Student: The target is a ParB N-terminal domain-containing protein from Cyanophyceae, with this sequence: MKLQTKLIAVKRINSSTARSSFSADEIEQVANLIVNAEGIINPIILRQHSLESYEVVDGHFEYHAAVRAKEISLLKGETVQAIILEPENEEILLEQVSILRRILLHHSHLQPHLP

The starting design is a 71-residue minibinder: QSPAAVFENLVFQPIYAWKYKTGLEIMKKHPGLSEKEVYDFVSEIGEKIVKPIEPEFRKFVRAQGIDPEAN

Here is the predicted structure of the unmutated complex.
Amino acid sequence: MKLQTKLIAVKRINSSTARSSFSADEIEQVANLIVNAEGIINPIILRQHSLESYEVVDGHFEYHAAVRAKEISLLKGETVQAIILEPENEEILLEQVSILRRILLHHSHLQPHLP
Amino acid sequence: QSPAAVFENLVFQPIYAWKYKTGLEIMKKHPGLSEKEVYDFVSEIGEKIVKPIEPEFRKFVRAQGIDPEAN
């Protein structure tokens, strides 16, 4: 089955991170882009917690930007694009997240190191 | 397929899609209304639709021998 995104109500999503752990300027910038594009390119990865609630697994910055987008426009920011972890895709998606994070951390070093 | 995933697909997805489309149409046709006024209006309707469905959905799921709280 191909991976699908859903539009999930921001008020039903919870994050283990605080907005203050991210740059306020970057949050505001991305929030305005979400409102103007009526969406976000990088879907937030969620795990369903209950009938009416989700927890962020990956994309905490994008989540906080989505919360700010809802503050800017109630209609355009009510929902955000997300991927919901399901039993059949959870293992492979979490592996993808882990690998991509390792790749990004590797490229954050600008000085080459020789033996 | 968990009961929560079924409820999301059958109830929340159609309601939020309706709110977005209808909210924008009202804003367009009634420029004197603020976005907050329009949002509050469509949200009130959406909540009135969803509120009675949840207990009936849980009842239906239990009647099938399924725990509605199962993930």

How does it sit on the target?

Tutor: It uses two helices. On the first, E8, N9, Q13 and Y20 form hydrogen bonds, while Y16 lies against the target's A9, E78 and T79. On the second, E35 and Y39 meet the target's loop around L74 and L75. Both helices reach the target's L51. All structures and effects here come from computation, not from experiment.

Student: What happens with Y20->E + G23->V in the first helix? Y20 hydrogen-bonds to the target's E38 and rests on its L75 and K76, while G23 grazes L75.

Tutor: The modelled interface deteriorates sharply, and no reliable binding arrangement emerges. Glutamate may repel the target's E38, and valine may crowd its L75, but their effects cannot be separated.

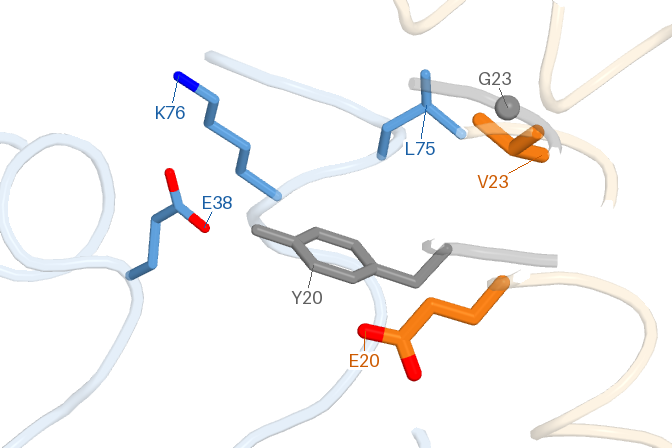
Y20->E + G23->V overlaid on the earlier pose, with old side chains gray, new ones orange, and target E38, L75 and K76 blue. Each close-up shows one of several predicted models, with close polar atoms joined by dashes; the description keeps to bonds found in a majority of the models.

Student: And F12->Y + E54->M? F12 lies against the target's R12 and E52, and E54, in the second helix, against its L51 and E52.

Tutor: The modelled interface improves, making this the best design so far. Y12 hydrogen-bonds to the target's R12 and E52, and M54 keeps the old packing without placing a negative charge beside that E52. Either replacement could be responsible, and both carry forward.

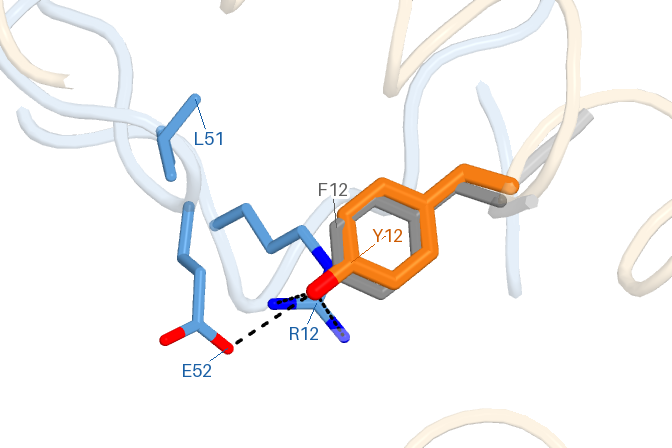
F12->Y beside target R12, L51 and E52.

Student: Building on that, what about Q13->E + E35->M? Q13 hydrogen-bonds to the backbone of the target's L7, and E35 to its S73 and the backbone of L74 and L75.

Tutor: That is a large predicted loss, with the binder's placement left uncertain. Methionine cannot reproduce glutamate's hydrogen bonds to the loop, and E13 lacks glutamine's hydrogen-bond donor, so both may contribute.

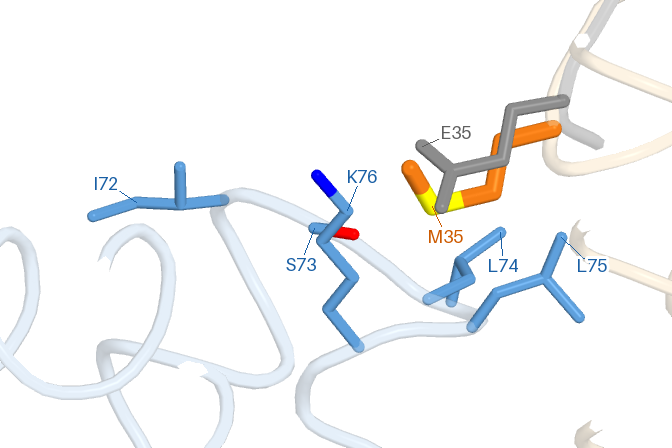
E35->M superimposed on the earlier pose, beside target I72 through K76.

Student: What does A5->E do? This first-helix alanine only brushes the target's K6 and E86.

Tutor: The modelled interaction is essentially unchanged, and the replacement is not kept. E5 sits near the target's like-charged E86, apparently at little cost, perhaps because it can turn toward water.

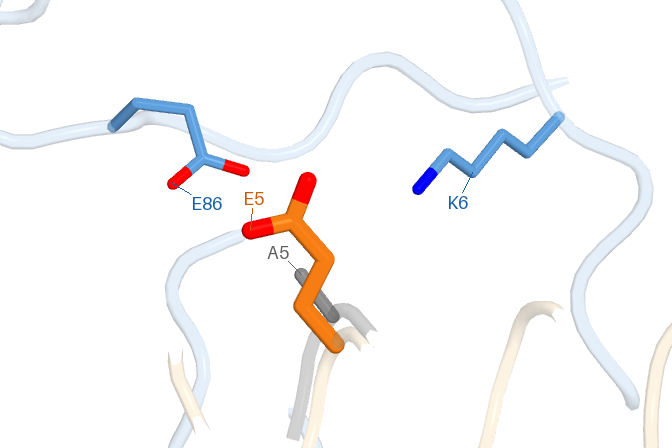
A5->E with target K6 and E86.

Student: How about E8->F + Y16->V? E8 touches the target's I8 and hydrogen-bonds to its Y54. Y16 covers the target's A9, E78 and T79, and now hydrogen-bonds to its R12.

Tutor: The modelled interaction gets much weaker, and no dependable pose remains. Phenylalanine cannot keep E8's hydrogen bond, and valine is probably too small to cover the tyrosine's patch. Either could be enough.

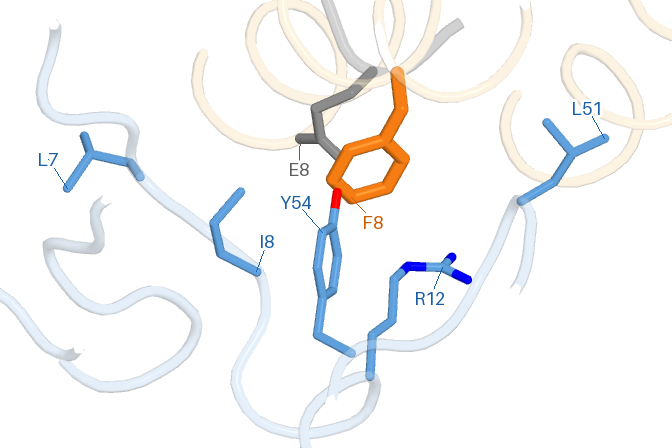
E8->F placed on the earlier pose, among target L7, I8, R12, L51 and Y54.

Student: And P3->K, where the binder's proline makes only glancing contact with the target's L51?

Tutor: It is predicted to weaken binding greatly, leaving no trustworthy pose. So faint a contact does not explain that; proline may instead help shape the start of the first helix.

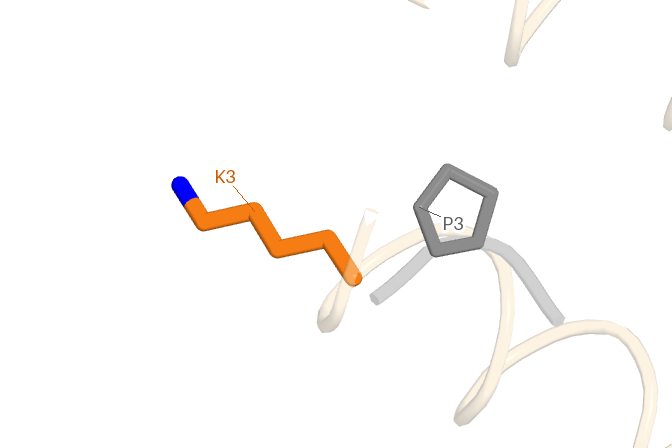
P3->K on the earlier pose, with no target residue near enough to draw.

Student: What comes of A4->V + Y16->R? A4 nestles against the target's Q48 and L51, and Y16 has its patch around the target's A9 and its bond to R12.

Tutor: The predicted loss is large, and the binder has no well-defined position. Arginine may be repelled by the target's K11 and R12, while branched valine suits a helix less well than alanine. Neither effect is isolated.

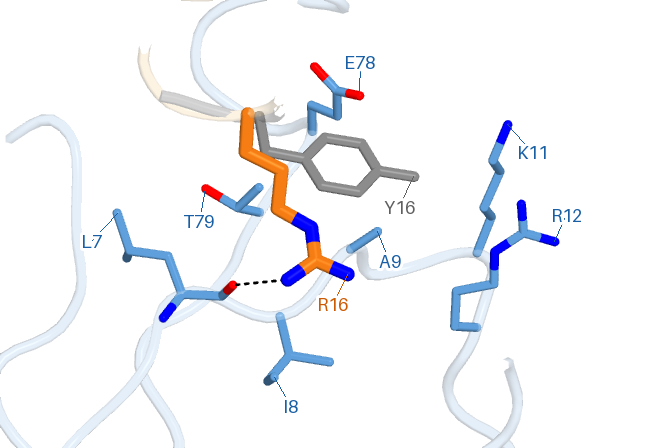
Y16->R near target A9, K11, R12, E78 and T79.

Student: What about K36->G + E69->Q? K36 leans on the target's L74, and E69, in a binder loop, hydrogen-bonds to the backbone of the target's L51.

Tutor: The modelled interface deteriorates. G36 hardly reaches the target's L74, and Q69 has no consistent partner. The cost could come from either lost contact, or from glycine loosening the second helix.

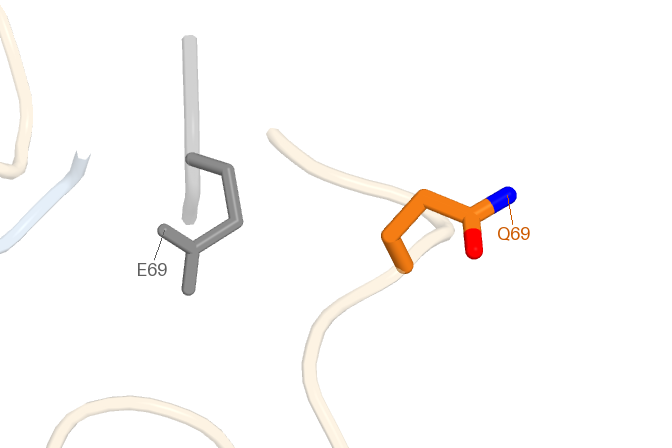
E69->Q with the old binder overlaid on the new pose, and no target residue close enough to show.

Student: How does G23->L fare, replacing the binder glycine that skims the target's L75?

Tutor: The modelled interaction becomes far weaker, with no convincing pose. Glycine probably allows a close approach to that target loop, leaving too little room for leucine.

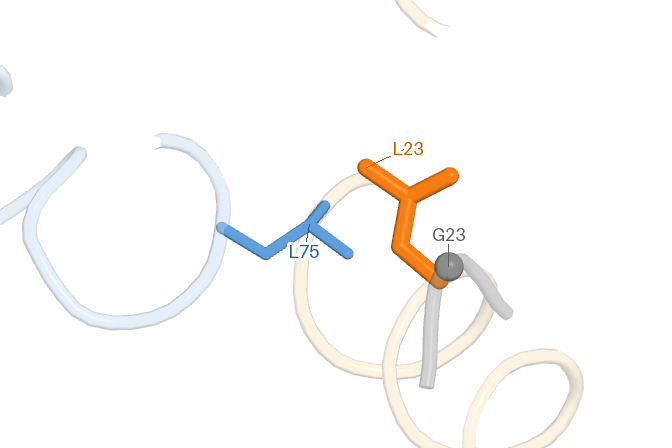
G23->L set on the earlier pose, next to target L75.

Student: And E35->S? The binder's glutamate both nestles against and hydrogen-bonds to the target's S73, L74 and L75.

Tutor: A large predicted loss follows, and the binder cannot be placed reliably. Serine can form hydrogen bonds, but it is uncharged and probably too short to reach these partners.

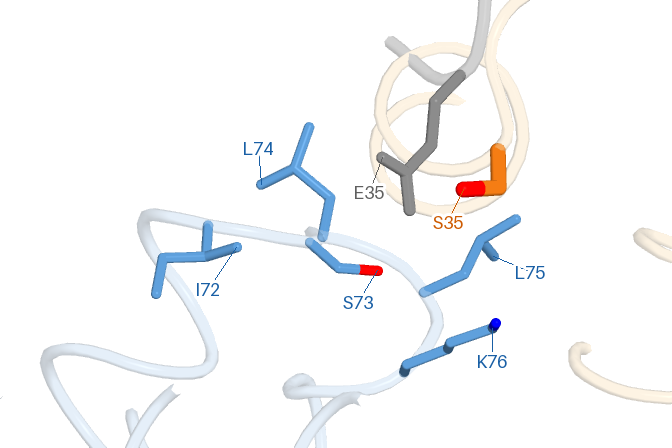
E35->S overlaid on the earlier pose, facing target I72 through K76.

Student: What about E35->V, against that same target loop?

Tutor: Again the modelled interface deteriorates severely, without a settled pose. Although the loop carries two leucines, a hydrophobic side chain apparently cannot substitute for hydrogen bonds to their backbone.

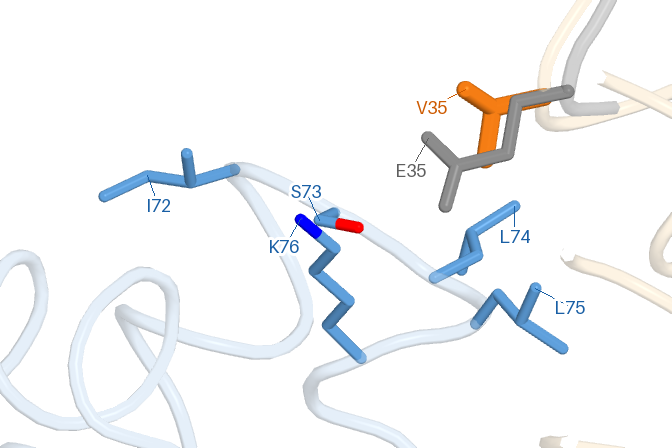
E35->V alongside target I72 through K76.

Student: And G23->A + E35->D? These change the binder glycine near the target's L75 and the glutamate bonded to that loop.

Tutor: The pair is predicted to weaken binding greatly, and the pose becomes uncertain. Aspartate keeps the charge but is one carbon shorter, so reach may matter. Alternatively, even alanine may be too large at position 23.

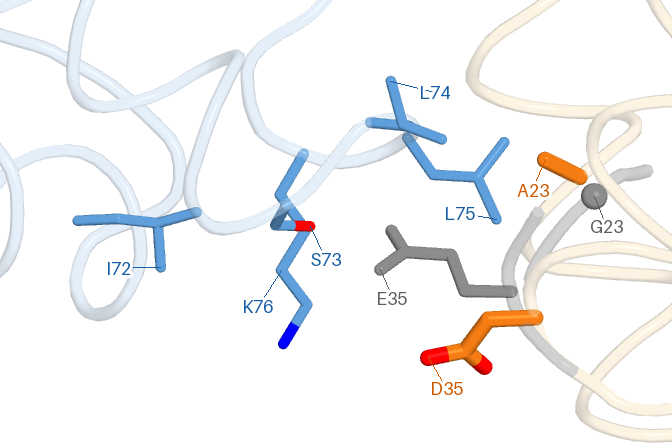
G23->A + E35->D on the earlier pose, with target I72 through K76.

Student: What happens with N9->L + Y12->I? N9 hydrogen-bonds to the target's K6, and Y12 to its R12 and E52.

Tutor: The modelled interaction gets much weaker. L9 makes no lasting contact, I12 only grazes the target's R12, and the binder's Y16 loses its bond to that arginine. These charged target residues seem to prefer polar partners, though the two replacements are not separated.

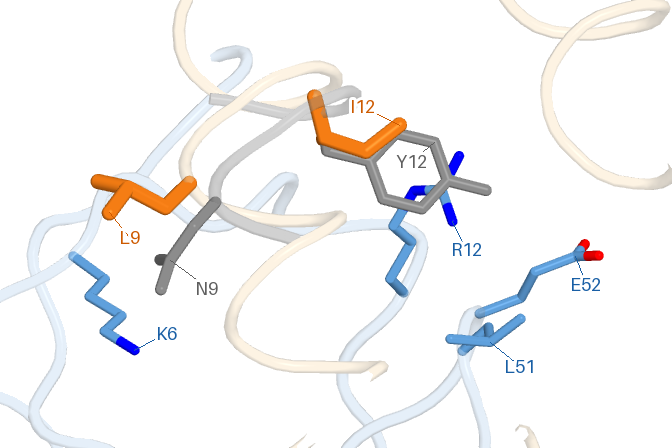
N9->L + Y12->I with target K6, R12, L51 and E52.

Student: What about P52->E in the binder's second helix? The proline has no consistent contact with the target.

Tutor: It brings a predicted gain and joins Y12 and M54 in the best design so far. The new glutamate has no regular target partner either. Elsewhere, E8 gains a salt bridge to the target's R12, Y16 rests against that arginine, and Y12 against the target's E52, although both tyrosines lose their hydrogen bonds to R12. Removing a proline may relax the helix and adjust the fit indirectly.

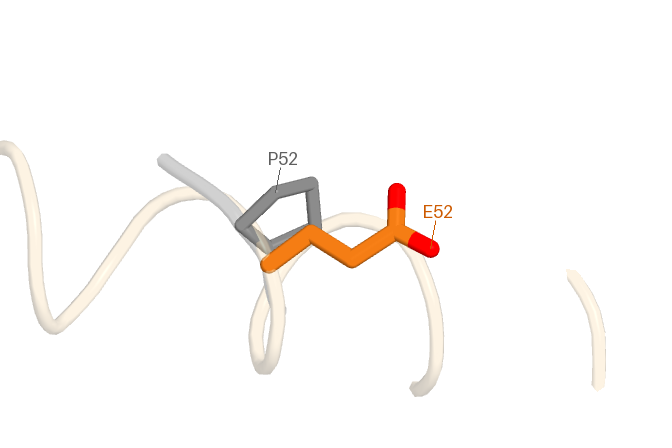
P52->E in the binder, with no target residue within drawing range.

Student: From there, what does P3->W + Q13->L do? P3 brushes the target's L51, and Q13 bonds to the backbone of its L7.

Tutor: The modelled interface deteriorates greatly, and no clear pose emerges. Leucine's side chain cannot make that hydrogen bond, but losing the proline, already costly with lysine, could also explain it.

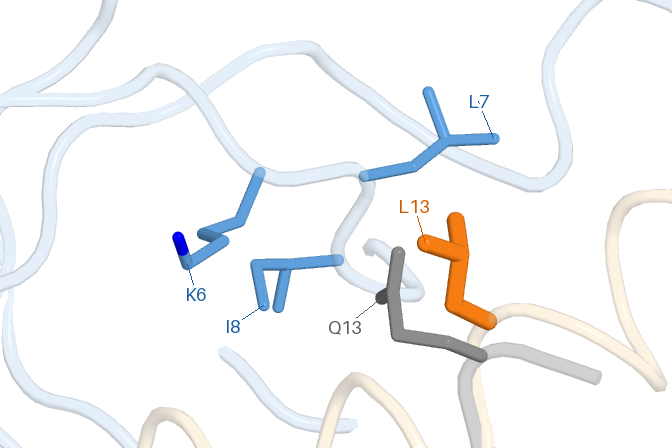
Q13->L beside target K6, L7 and I8.

Student: And P3->L + Y39->Q? Besides the proline near the target's L51, this changes a tyrosine that lies on the target's L74, L75 and E78 and hydrogen-bonds to its K70 and E78.

Tutor: The result is a large predicted loss. Q39 still meets both leucines and bonds to the target's E78, but loses the K70 bond and the packing against E78. L3 has no stable contact. The aromatic ring may span this site better, though position 3 may share the blame.

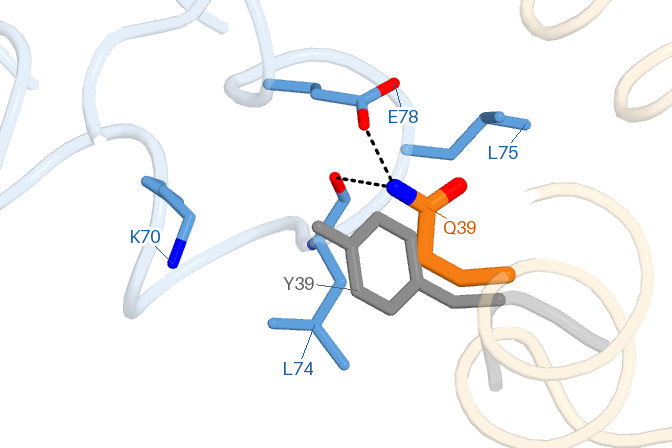
Y39->Q among target K70, L74, L75 and E78.

Student: How about A5->E + I49->T? A5 just reaches the target's E86, and I49, in the second helix, has no regular target contact.

Tutor: The modelled interaction gets stronger, so both enter the best design so far. E5 again lies near the target's negative E86, and T49 finds no steady partner, so the contacts do not explain the gain. A5->E alone is neutral in an earlier design, which hints at T49 or the combination.

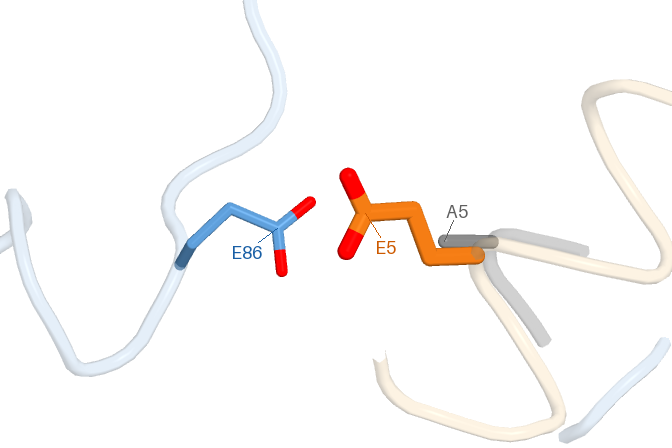
A5->E next to target E86.

Student: What does F57->H do? This second-helix phenylalanine now only skims the target's L51.

Tutor: It is predicted to weaken binding substantially, even though H57 settles against that leucine. The contacts do not account for this; perhaps the more polar ring supports the binder's own fold less well.

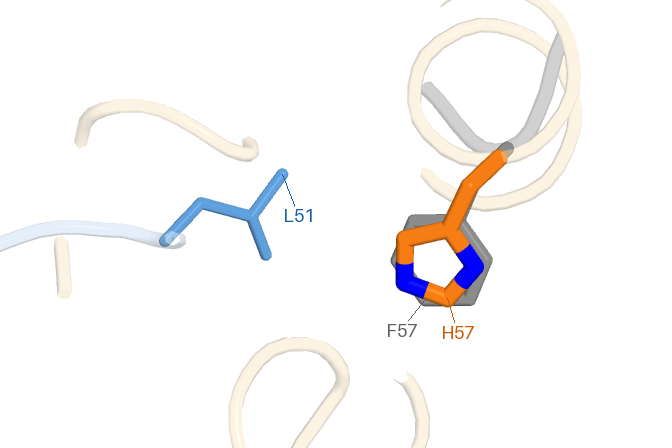
F57->H beside target L51.

Student: And A4->Q + E47->W? A4 sits against the target's Q48 and L51, and E47, in the second helix, forms a salt bridge with its K11.

Tutor: The modelled interface deteriorates sharply. Q4 keeps alanine's partners, but W47 makes no lasting contact, and Y12 slips off the target's E52. New contacts elsewhere, including a salt bridge from the binder's R58 to that glutamate, do not compensate. Losing the K11 bridge is a plausible cause, as is extra bulk at position 4.

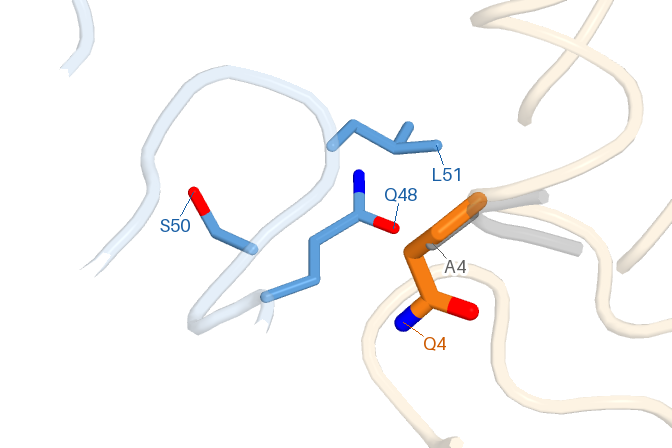
A4->Q with target Q48, S50 and L51.

Student: Which design is best overall?

Tutor: The one carrying A5->E + F12->Y + I49->T + P52->E + E54->M. It is a large predicted gain over the start, with a confidently modelled interface. Its sequence is: QSPAEVFENLVYQPIYAWKYKTGLEIMKKHPGLSEKEVYDFVSEIGEKTVKEIMPEFRKFVRAQGIDPEAN

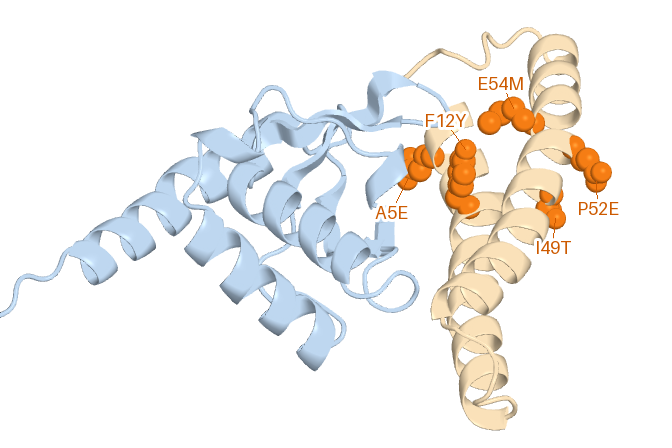
The final complex, with the target pale blue, the binder pale orange, and side chains that differ from the start as orange spheres.

Student: So what does this target want from a binder?

Tutor: The predictions favor glutamate at binder position 35, hydrogen-bonding to the target's S73 to L75 loop, with glycine at 23 leaving room nearby. They favor keeping tyrosines at 12, 16, 20 and 39, whose rings cover the target's R12, A9 and L75 regions and whose hydroxyls suit its charged residues. Polar partners surround these: E8 for the target's R12 and Y54, N9 for its K6, Q13 for its L7 backbone, and E47 for its K11. Small A4 and uncharged M54 suit the target's L51. Much of this rests on paired replacements, so individual contributions are uncertain.

The predictions argue against short or hydrophobic residues at binder position 35, bulk at 23, and trading polar partners for greasy ones. They also favor keeping the binder's P3 and F57 and replacing its P52 with glutamate, despite little or no direct contact at those positions.